# Mutating an antibody Fv against a winged helix-turn-helix regulator

The target is a winged helix-turn-helix transcriptional regulator from an Anaerolineae bacterium.

Target sequence: MGRKASVDRIQEIGKFVERHPGCKPTDVARELGLKPSAVTRSLPAVEDAGILLYEDKKGGLWPFGKQR

Starting Fv, with its heavy chain (HC) and light chain (LC) each numbered sequentially: VH: QVQLQESGPGLVKPSQTLSLTCTVSGGSITSNTLFWSWIRQPPGKGLEWIGVIYNGGNTDYSPSLKSRVSISWDTSKNQFSLKLSSVTPADTAVYYCARMLFRITSIRLDYWGQGTMVTVSS VL: QSALTQPPSVSGTPGQSVTISCAGANNDDGGGFYISWYQQLPGTAPKLMIYKDNKRPSGIPDRFSGSKSGNTASLTISGLQAEDEADYYCASYSPDPPWVFGTGTKLTVL

The predicted pose of the binder on its target:
């Protein structure tokens, strides 16, 4: 995976969750044309970039912290 | 090893401002996945979350304390601080600082200071 | 007002298993919550034992386990030891604060 592709994926995941709080990794995968496993594997890199996505008990993803 | 240590006066008079500082060693307080919290515990009672400072300096506070509390940091000293104004004897407690770690889509308080007793009395 | 209710005390004898419950009073529609568990030995700061309902940090013995059924989280301590005598707190985390601690449970090892 190239660095450029990983950065684009990180940002797109973050933007989708910000627009759709509570969405599942499968919803993100569908919107971005990715496998659900690719979304899940990207989450540590998403966090390292400062995009914090909290997972609720139903598996929904929420923006976390004071982001906008 | 990351360590947290609270410091400040152990005795505060009613109506004054309680002021505590947490010094962090063994790691930087600025990180995308770390936040810094204050928690208190009145003698013989349970734990009460006070507030948090996020990376970037924004804060959130317990609704019950929000009108009287402020949390700030000094990143050049690797410290964050608590001010609680207009104290009464009900604010007597052990005060803890703690590191809040965000990892794998969840949060937890993984390192705590030893705590410092603050007594509010005449 | 605390949203997380724990029994005030539980007891057991060495070698037994004990379970400490943590019941939420209400869940919001907005996210659901994971539970962490903290052990507080007498005179010491709390220590993280379980996060995300059932995950153990490095260094925590596997005789400490977490589980969830419905709106109740549970901490189970198997092979109870005298040094497990402590206060135990659950804590609920959500995307936005406030974050709350449970009412606390004193575990006595008889």
């Amino acid at each position: 995976m190239g660095r450029k592709a990983s950065v684009d994926r990180i940002q797109e995941i973050g933007k989708f969750v910000e627009r759709h709080p509570g969405c599942k990794p499968t919803d993100v995968a569908r919107e971005l044309g990715l496998k659900p496993s690719a979304v899940t594997r990207s989450l540590p890199a998403v966090e390292d970039a400062g995009i914090l996505l909290y997972e609720d008990k139903k598996g929904g993803l929420w923006p976390f912290g004071k982001q906008r | 090893q990351v360590q947290l240590q609270e410091s400040g006066p152990g005795l505060v008079k009613p109506s004054q401002t309680l002021s505590l500082t947490c010094t962090v060693s063994g790691g930087s307080i600025t990180s995308n996945t770390l936040f810094w919290s204050w928690i208190r515990q009145p003698p013989g009672k349970g734990l009460e979350w006070i507030g948090v400072i996020y990376n970037g300096g924004n804060t959130d506070y317990s609704p019950s304390l929000k009108s009287r509390v402020s949390i700030s940091w000094d990143t050049s000293k690797n410290q964050f601080s608590l001010k609680l104004s207009s104290v009464t004897p009900a604010d007597t407690a052990v005060y803890y600082c703690a590191r809040m770690l965000f990892r794998i889509t969840s949060i937890r308080l993984d390192y705590w200071g030893q705590g410092t007793m603050v007594t509010v009395s005449s | 007002q605390s949203a997380l209710t724990q029994p005030p005390s539980v007891s057991g004898t060495p070698g037994q298993s004990v379970t400490i419950s943590c019941a939420g009073a209400n869940n919001d529609d907005g996210g659901g919550f994971y539970i962490s568990w903290y052990q507080q030995l007498p005179g010491t700061a709390p220590k993280l034992m379980i996060y995300k309902d059932n995950k153990r940090p490095s260094g925590i013995p596997d005789r400490f386990s977490g589980s969830k059924s419905g709106n109740t989280a549970s901490l189970t301590i198997s092979g109870l030891q005298a040094e497990d005598e402590a206060d135990y707190y659950c804590a609920s985390y959500s995307p936005d604060p406030p974050w709350v601690f449970g009412t606390g449970t004193k575990l006595t090892v008889l």

All structures and binding outcomes here are computer predictions, not measurements.

## Design 1: HC N32D

Problem: In CDR-H1, HC N32 hydrogen-bonds to the backbone of target D48 and rests against G50. Is HC N32D a help, a hindrance or neither for predicted binding?

Solution: A hindrance, so the starting design remains the template. HC D32 has no stable target contact. Aspartate lacks asparagine's hydrogen-bond donor and brings a negative charge near target D48, which probably explains the loss.

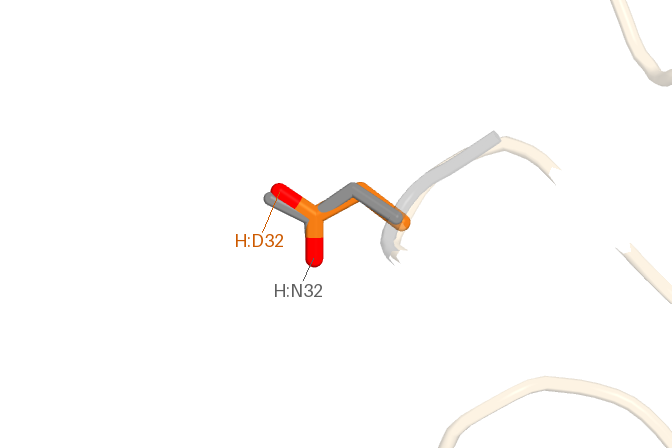
HC N32D, with the old binder laid onto the new pose, the old side chain gray and the new one orange; target residues, blue in close-ups, are too distant to be drawn. Only one of the repeated predictions is pictured each time, with dashes for its possible hydrogen bonds; only those that persist from model to model count as bonds in the text.

## Design 2: HC F102W

Problem: HC F102 in CDR-H3 nestles among target E47, L52, L53, Y54 and F64. How does predicted binding shift, if at all, with HC F102W?

Solution: It shifts downward, and the template stands. Tryptophan keeps most of these neighbours and hydrogen-bonds to the target L53 backbone, but leaves E47. The binder also moves, breaking the salt bridge between LC D53 and target K57. The larger ring seems to fit only by disturbing the interface elsewhere.

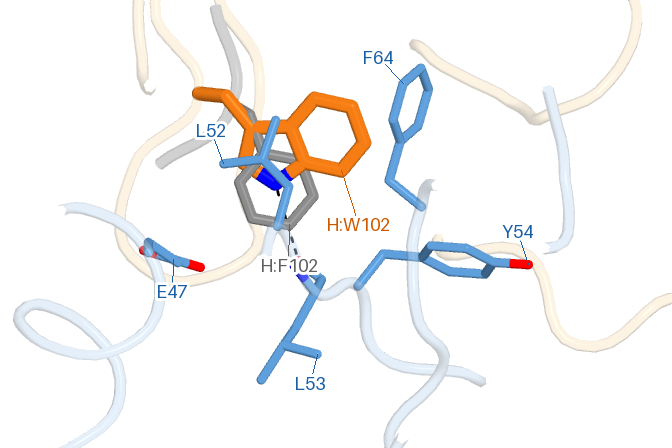
HC F102W with target E47, L52, L53, Y54 and F64.

## Design 3: HC S106A

Problem: HC S106 in CDR-H3 only grazes target Y54. How is modelled binding affected by HC S106A?

Solution: Negatively, so serine stays. Alanine makes no lasting contact, and so small a change in contacts does not explain the result. The hydroxyl may help shape the loop.

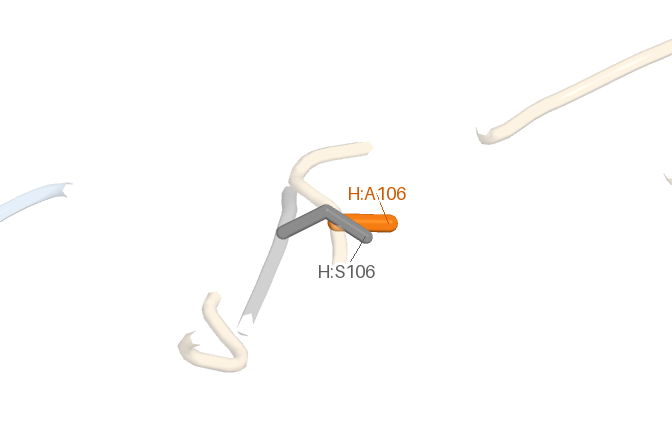
HC S106A, with the old binder laid onto the new pose and no target residue near enough to draw.

## Design 4: LC Y34F

Problem: LC Y34 in CDR-L1 lies against target E55 and K57. Could LC Y34F cost the binder some of its predicted grip?

Solution: No, the predicted grip tightens, and this design becomes the template. LC F34 keeps both contacts and also meets target D56. Only a hydroxyl has gone, so the ring perhaps settles against the target strand more easily without a polar group to accommodate.

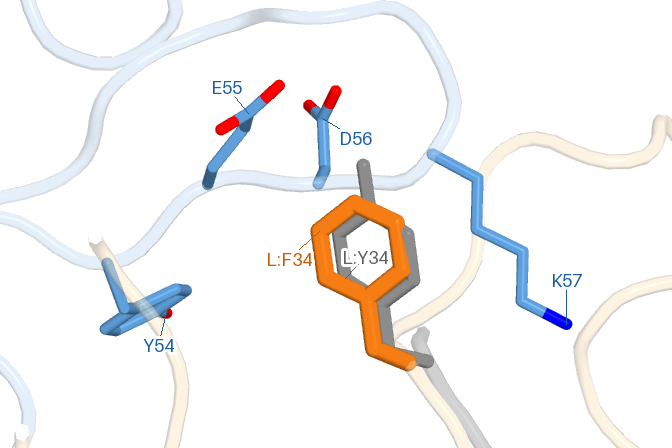
LC Y34F with target Y54, E55, D56 and K57.

## Design 5: LC G30A

Problem: LC G30 in CDR-L1 just brushes target K57. What does LC G30A do to computed binding?

Solution: It leaves computed binding about the same and is not carried forward. Alanine reaches target D56 and W62, but this packing apparently adds too little to matter, or is offset by the loss of glycine's flexibility.

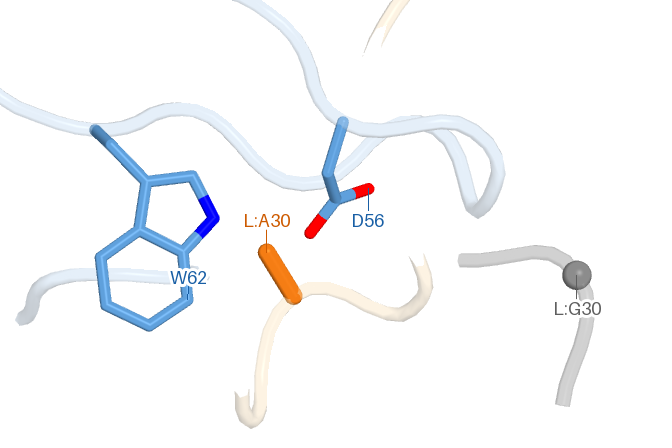
LC G30A with target D56 and W62, the old binder laid onto the new pose.

## Design 6: HC F35L, HC R103K and HC T105N

Problem: HC F35 in CDR-H1 contacts target L52 and F64. In CDR-H3, HC R103 forms salt bridges with target E47 and D48. HC T105 touches target L53 and E55, hydrogen-bonding to E47 through its backbone and to E55 through both backbone and side chain. What is the verdict on HC F35L, R103K and T105N together: a predicted help, a hindrance or neither?

Solution: A help, and all three enter the template. HC L35 keeps the same partners, HC K103 scarcely reaches target E47, and HC N105 simply rests on target E55. The light chain loses contacts around target E55, while CDR-H2 gains some: HC Y54 meets target L52, HC N55 bonds to the target G50 backbone, and HC D60 meets target G65.

This new engagement may outweigh the lost salt bridges and hydrogen bonds, though no single mutation can be credited.

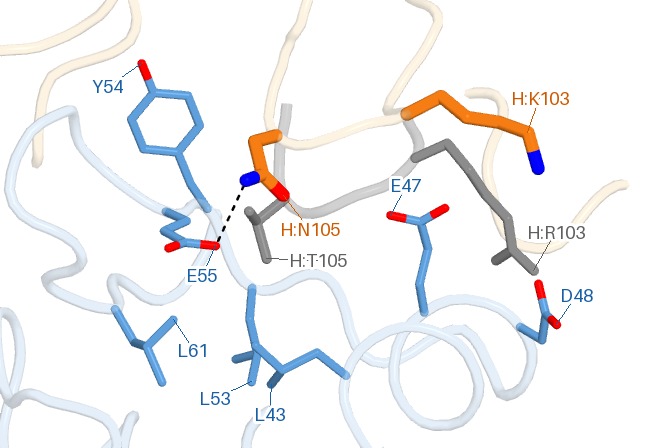
HC T105N and HC R103K with target residues including E47, D48, L53 and E55.

## Design 7: HC N32L, HC T59S and LC F34L

Problem: HC N32 bonds to the target D48 backbone and touches A49 and G50. HC T59 in CDR-H2 has no stable contact. LC F34 leans on target K57, and its backbone bonds to target Y54. Which way, if any, does predicted binding shift with HC N32L, HC T59S and LC F34L?

Solution: Downward, and none is kept. HC L32 touches only target A49, LC L34 only target K57, and HC S59 remains unengaged. The missing hydrogen bonds are a plausible cause, but the mutations' effects cannot be separated.

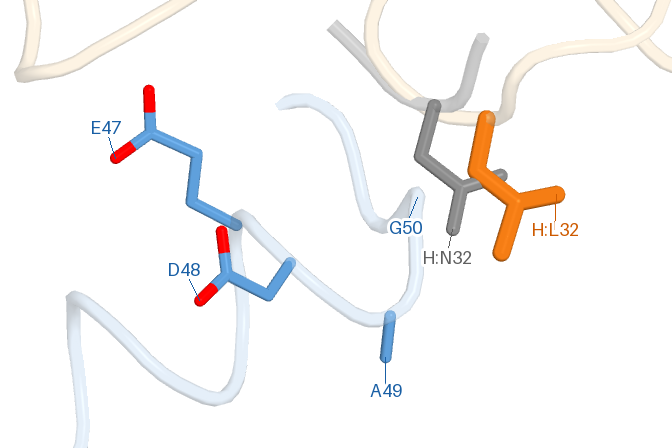
HC N32L with target E47, D48, A49 and G50.

## Design 8: LC F34Y

Problem: The template's LC F34 contacts target K57 and bonds through its backbone to target Y54. How does LC F34Y affect modelled binding?

Solution: Very negatively, so phenylalanine stays. Tyrosine makes the same contacts, so these do not explain the drop. Farther away, HC L35 and HC Y54 leave target L52 and HC N55 loses its bond to target G50, while other packing appears. Together with design 4, this suggests that the hydroxyl is poorly accommodated, perhaps because it sheds water without gaining a partner.

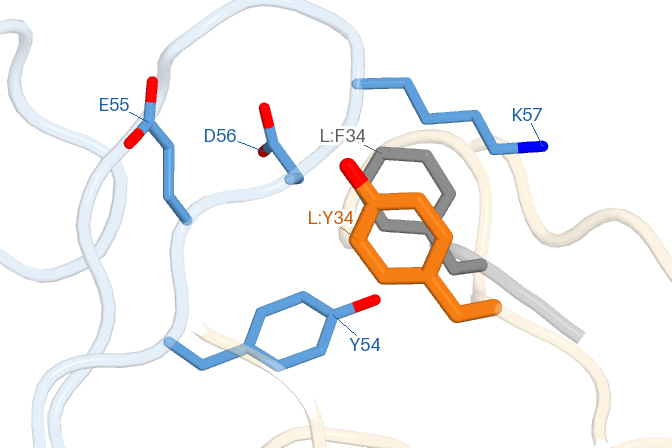
LC F34Y with target Y54, E55, D56 and K57.

## Design 9: LC Y93A

Problem: LC Y93 in CDR-L3 sits against target Y54, W62 and F64 and hydrogen-bonds to the P63 backbone. Could LC Y93A loosen the predicted grip?

Solution: No, the predicted grip tightens, and the mutation joins the template. Alanine still touches target Y54 and F64. HC Y54 trades target L52 for K66 and Q67, and HC N58 bonds to the target Q67 backbone, although HC N55 and LC F34 lose their hydrogen bonds. Removing the bulky ring may let the target's C-terminal loop settle against CDR-H2.

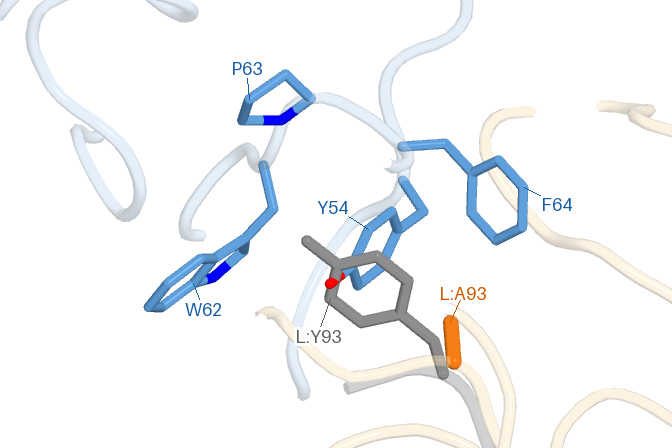
LC Y93A with target Y54, W62, P63 and F64.

## Design 10: HC Y54E, HC K103H and LC G31S

Problem: HC Y54 lies along target F64, K66 and Q67. HC K103 skims target E47, and LC G31 in CDR-L1 skims target K57 and K58. What do HC Y54E, HC K103H and LC G31S do to computed binding?

Solution: They greatly impair it, and the template is unchanged. HC H103 contacts target E47 and LC S31 contacts target K58, but HC E54 merely grazes target L52. HC N58 and HC D60 also release target Q67 and K66. Losing the aromatic support for that loop is a likely contributor, though it is not isolated here.

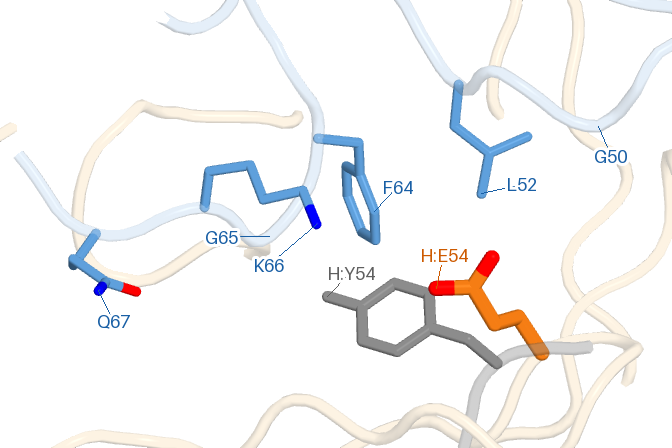
HC Y54E with target residues including L52, F64, K66 and Q67.

## Design 11: HC N105V

Problem: In the current template, HC N105 rests on target E55, bonds through its backbone to target E47 and E55, and bonds through its side chain to the L53 backbone. Is HC N105V expected to help binding, hinder it or neither?

Solution: Neither, really, and asparagine stays. Valine preserves the bonds made by the binder's backbone and replaces the side-chain bond with packing against target L53 and Y54. This looks like an even trade at a position where the backbone may do much of the work.

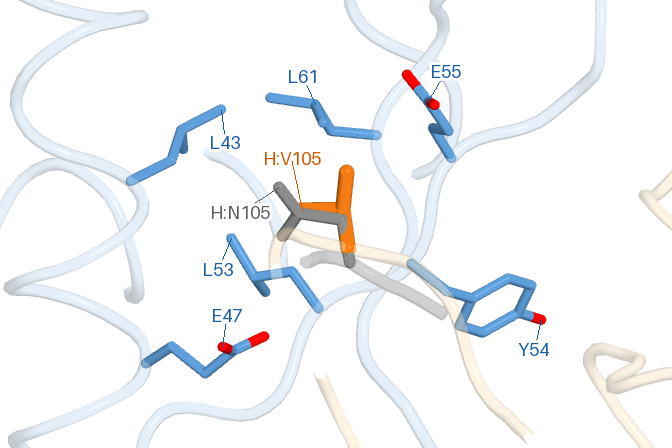
HC N105V with target residues including E47, L53, Y54 and E55.

## Design 12: LC G32D, LC A93F and LC S94G

Problem: LC G32 in CDR-L1 pairs backbone to backbone with target K57. In CDR-L3, LC A93 touches target Y54 and F64, and the LC S94 backbone bonds to target Y54. How does predicted binding shift, if at all, with LC G32D, A93F and S94G?

Solution: It shifts sharply downward, and all three are dropped. LC D32 adds a salt bridge to target K57 and LC F93 keeps alanine's partners, but LC G94 loses its hydrogen bond. HC Y54 and HC N58 lose their contacts with target K66 and Q67. A ring at LC 93 may undo the rearrangement of design 9, although either other mutation could contribute.

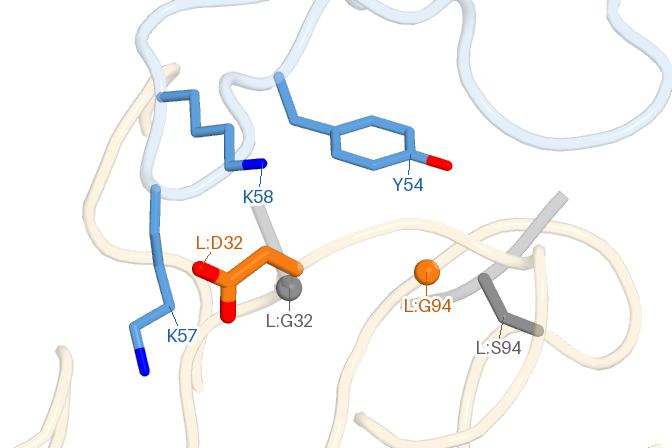
LC G32D and LC S94G with target Y54, K57 and K58.

## Design 13: HC Y54N

Problem: HC Y54 in CDR-H2 contacts target F64, K66 and Q67. How is modelled binding affected by HC Y54N?

Solution: Negatively, so tyrosine stays. Asparagine finds no stable partner, HC N58 loses its bond to target Q67, and HC D60 no longer packs against target K66. As design 10 also suggests, a smaller polar side chain probably cannot replace the broad surface that the ring offers this loop.

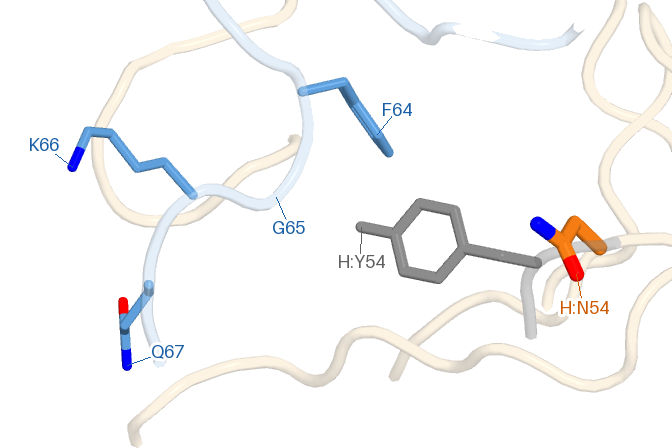
HC Y54N with target F64, G65, K66 and Q67.

## Design 14: HC N32Y, HC D60E and HC N105F

Problem: HC N32 bonds to the target D48 backbone beside A49 and G50. HC D60 in CDR-H2 touches target K66 and bonds to its backbone. HC N105 bonds to target E47, L53 and E55. Could HC N32Y, D60E and N105F cost some predicted grip?

Solution: Yes, the predicted grip loosens, and the template stands. HC Y32 covers target D48 to G50 without a hydrogen bond, and HC E60 moves to target F64 and G65. HC F105 packs widely, reaching target L43, but keeps only the bond to E55. HC Y54 also leaves the C-terminal loop. The added bulk seems not to repay the lost hydrogen bonds, though the blame cannot be divided.

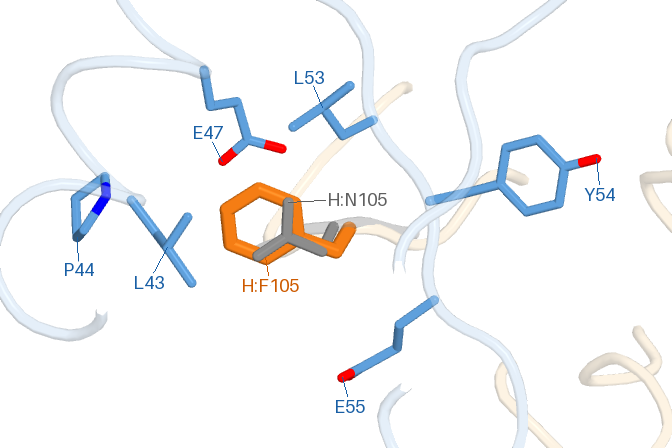
HC N105F with target L43, P44, E47, L53, Y54 and E55.

## Design 15: HC I107P

Problem: HC I107 in CDR-H3 presses against target Y54 and F64. What does HC I107P do to computed binding?

Solution: It leaves computed binding essentially unchanged, and isoleucine stays. Proline meets the same aromatic residues, while CDR-H2 exchanges some contacts along the target's C-terminal loop. Either nonpolar side chain appears to serve.

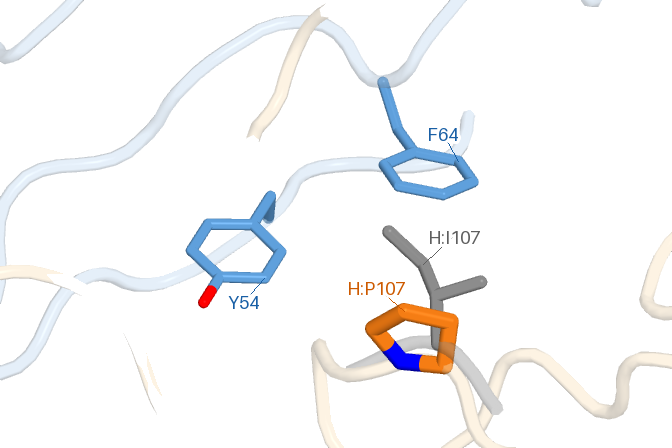
HC I107P with target Y54 and F64.

## What this target wants from a binder

Design 9 is the best overall, with a confidently modelled interface and far better predicted binding than the start. It carries HC F35L, R103K and T105N, together with LC Y34F and Y93A.

Final sequence: VH: QVQLQESGPGLVKPSQTLSLTCTVSGGSITSNTLLWSWIRQPPGKGLEWIGVIYNGGNTDYSPSLKSRVSISWDTSKNQFSLKLSSVTPADTAVYYCARMLFKINSIRLDYWGQGTMVTVSS VL: QSALTQPPSVSGTPGQSVTISCAGANNDDGGGFFISWYQQLPGTAPKLMIYKDNKRPSGIPDRFSGSKSGNTASLTISGLQAEDEADYYCASASPDPPWVFGTGTKLTVL

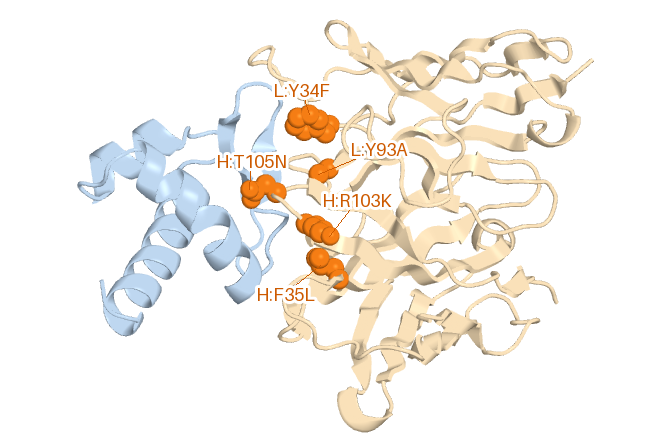
The final complex, with the target pale blue, the binder pale orange and side chains that differ from the start as orange spheres.

The predictions favor well-fitted nonpolar packing around target L52, Y54 and F64. Phenylalanine is preferred to tryptophan at HC 102 and alanine to tyrosine at LC 93, with HC L35 and either isoleucine or proline at HC 107 alongside. They also favor tyrosine at HC 54 against the target's C-terminal loop, and phenylalanine at LC 34 against target E55 to K57.

Among polar contacts, they favor asparagine at HC 32 for the target D48 backbone. At HC 105, asparagine and valine do about equally well, both preserving backbone bonds to target E47 and E55. The best design also has salt bridges from LC K52 to target E55 and from LC D53 to target K57, though neither position is varied.

The predictions argue against an acid at HC 32, a smaller polar residue at HC 54, alanine at HC 106 and tyrosine at LC 34. Extra packing or a new salt bridge does not guarantee a predicted gain, so each mutation is best judged by its effect on the whole interface.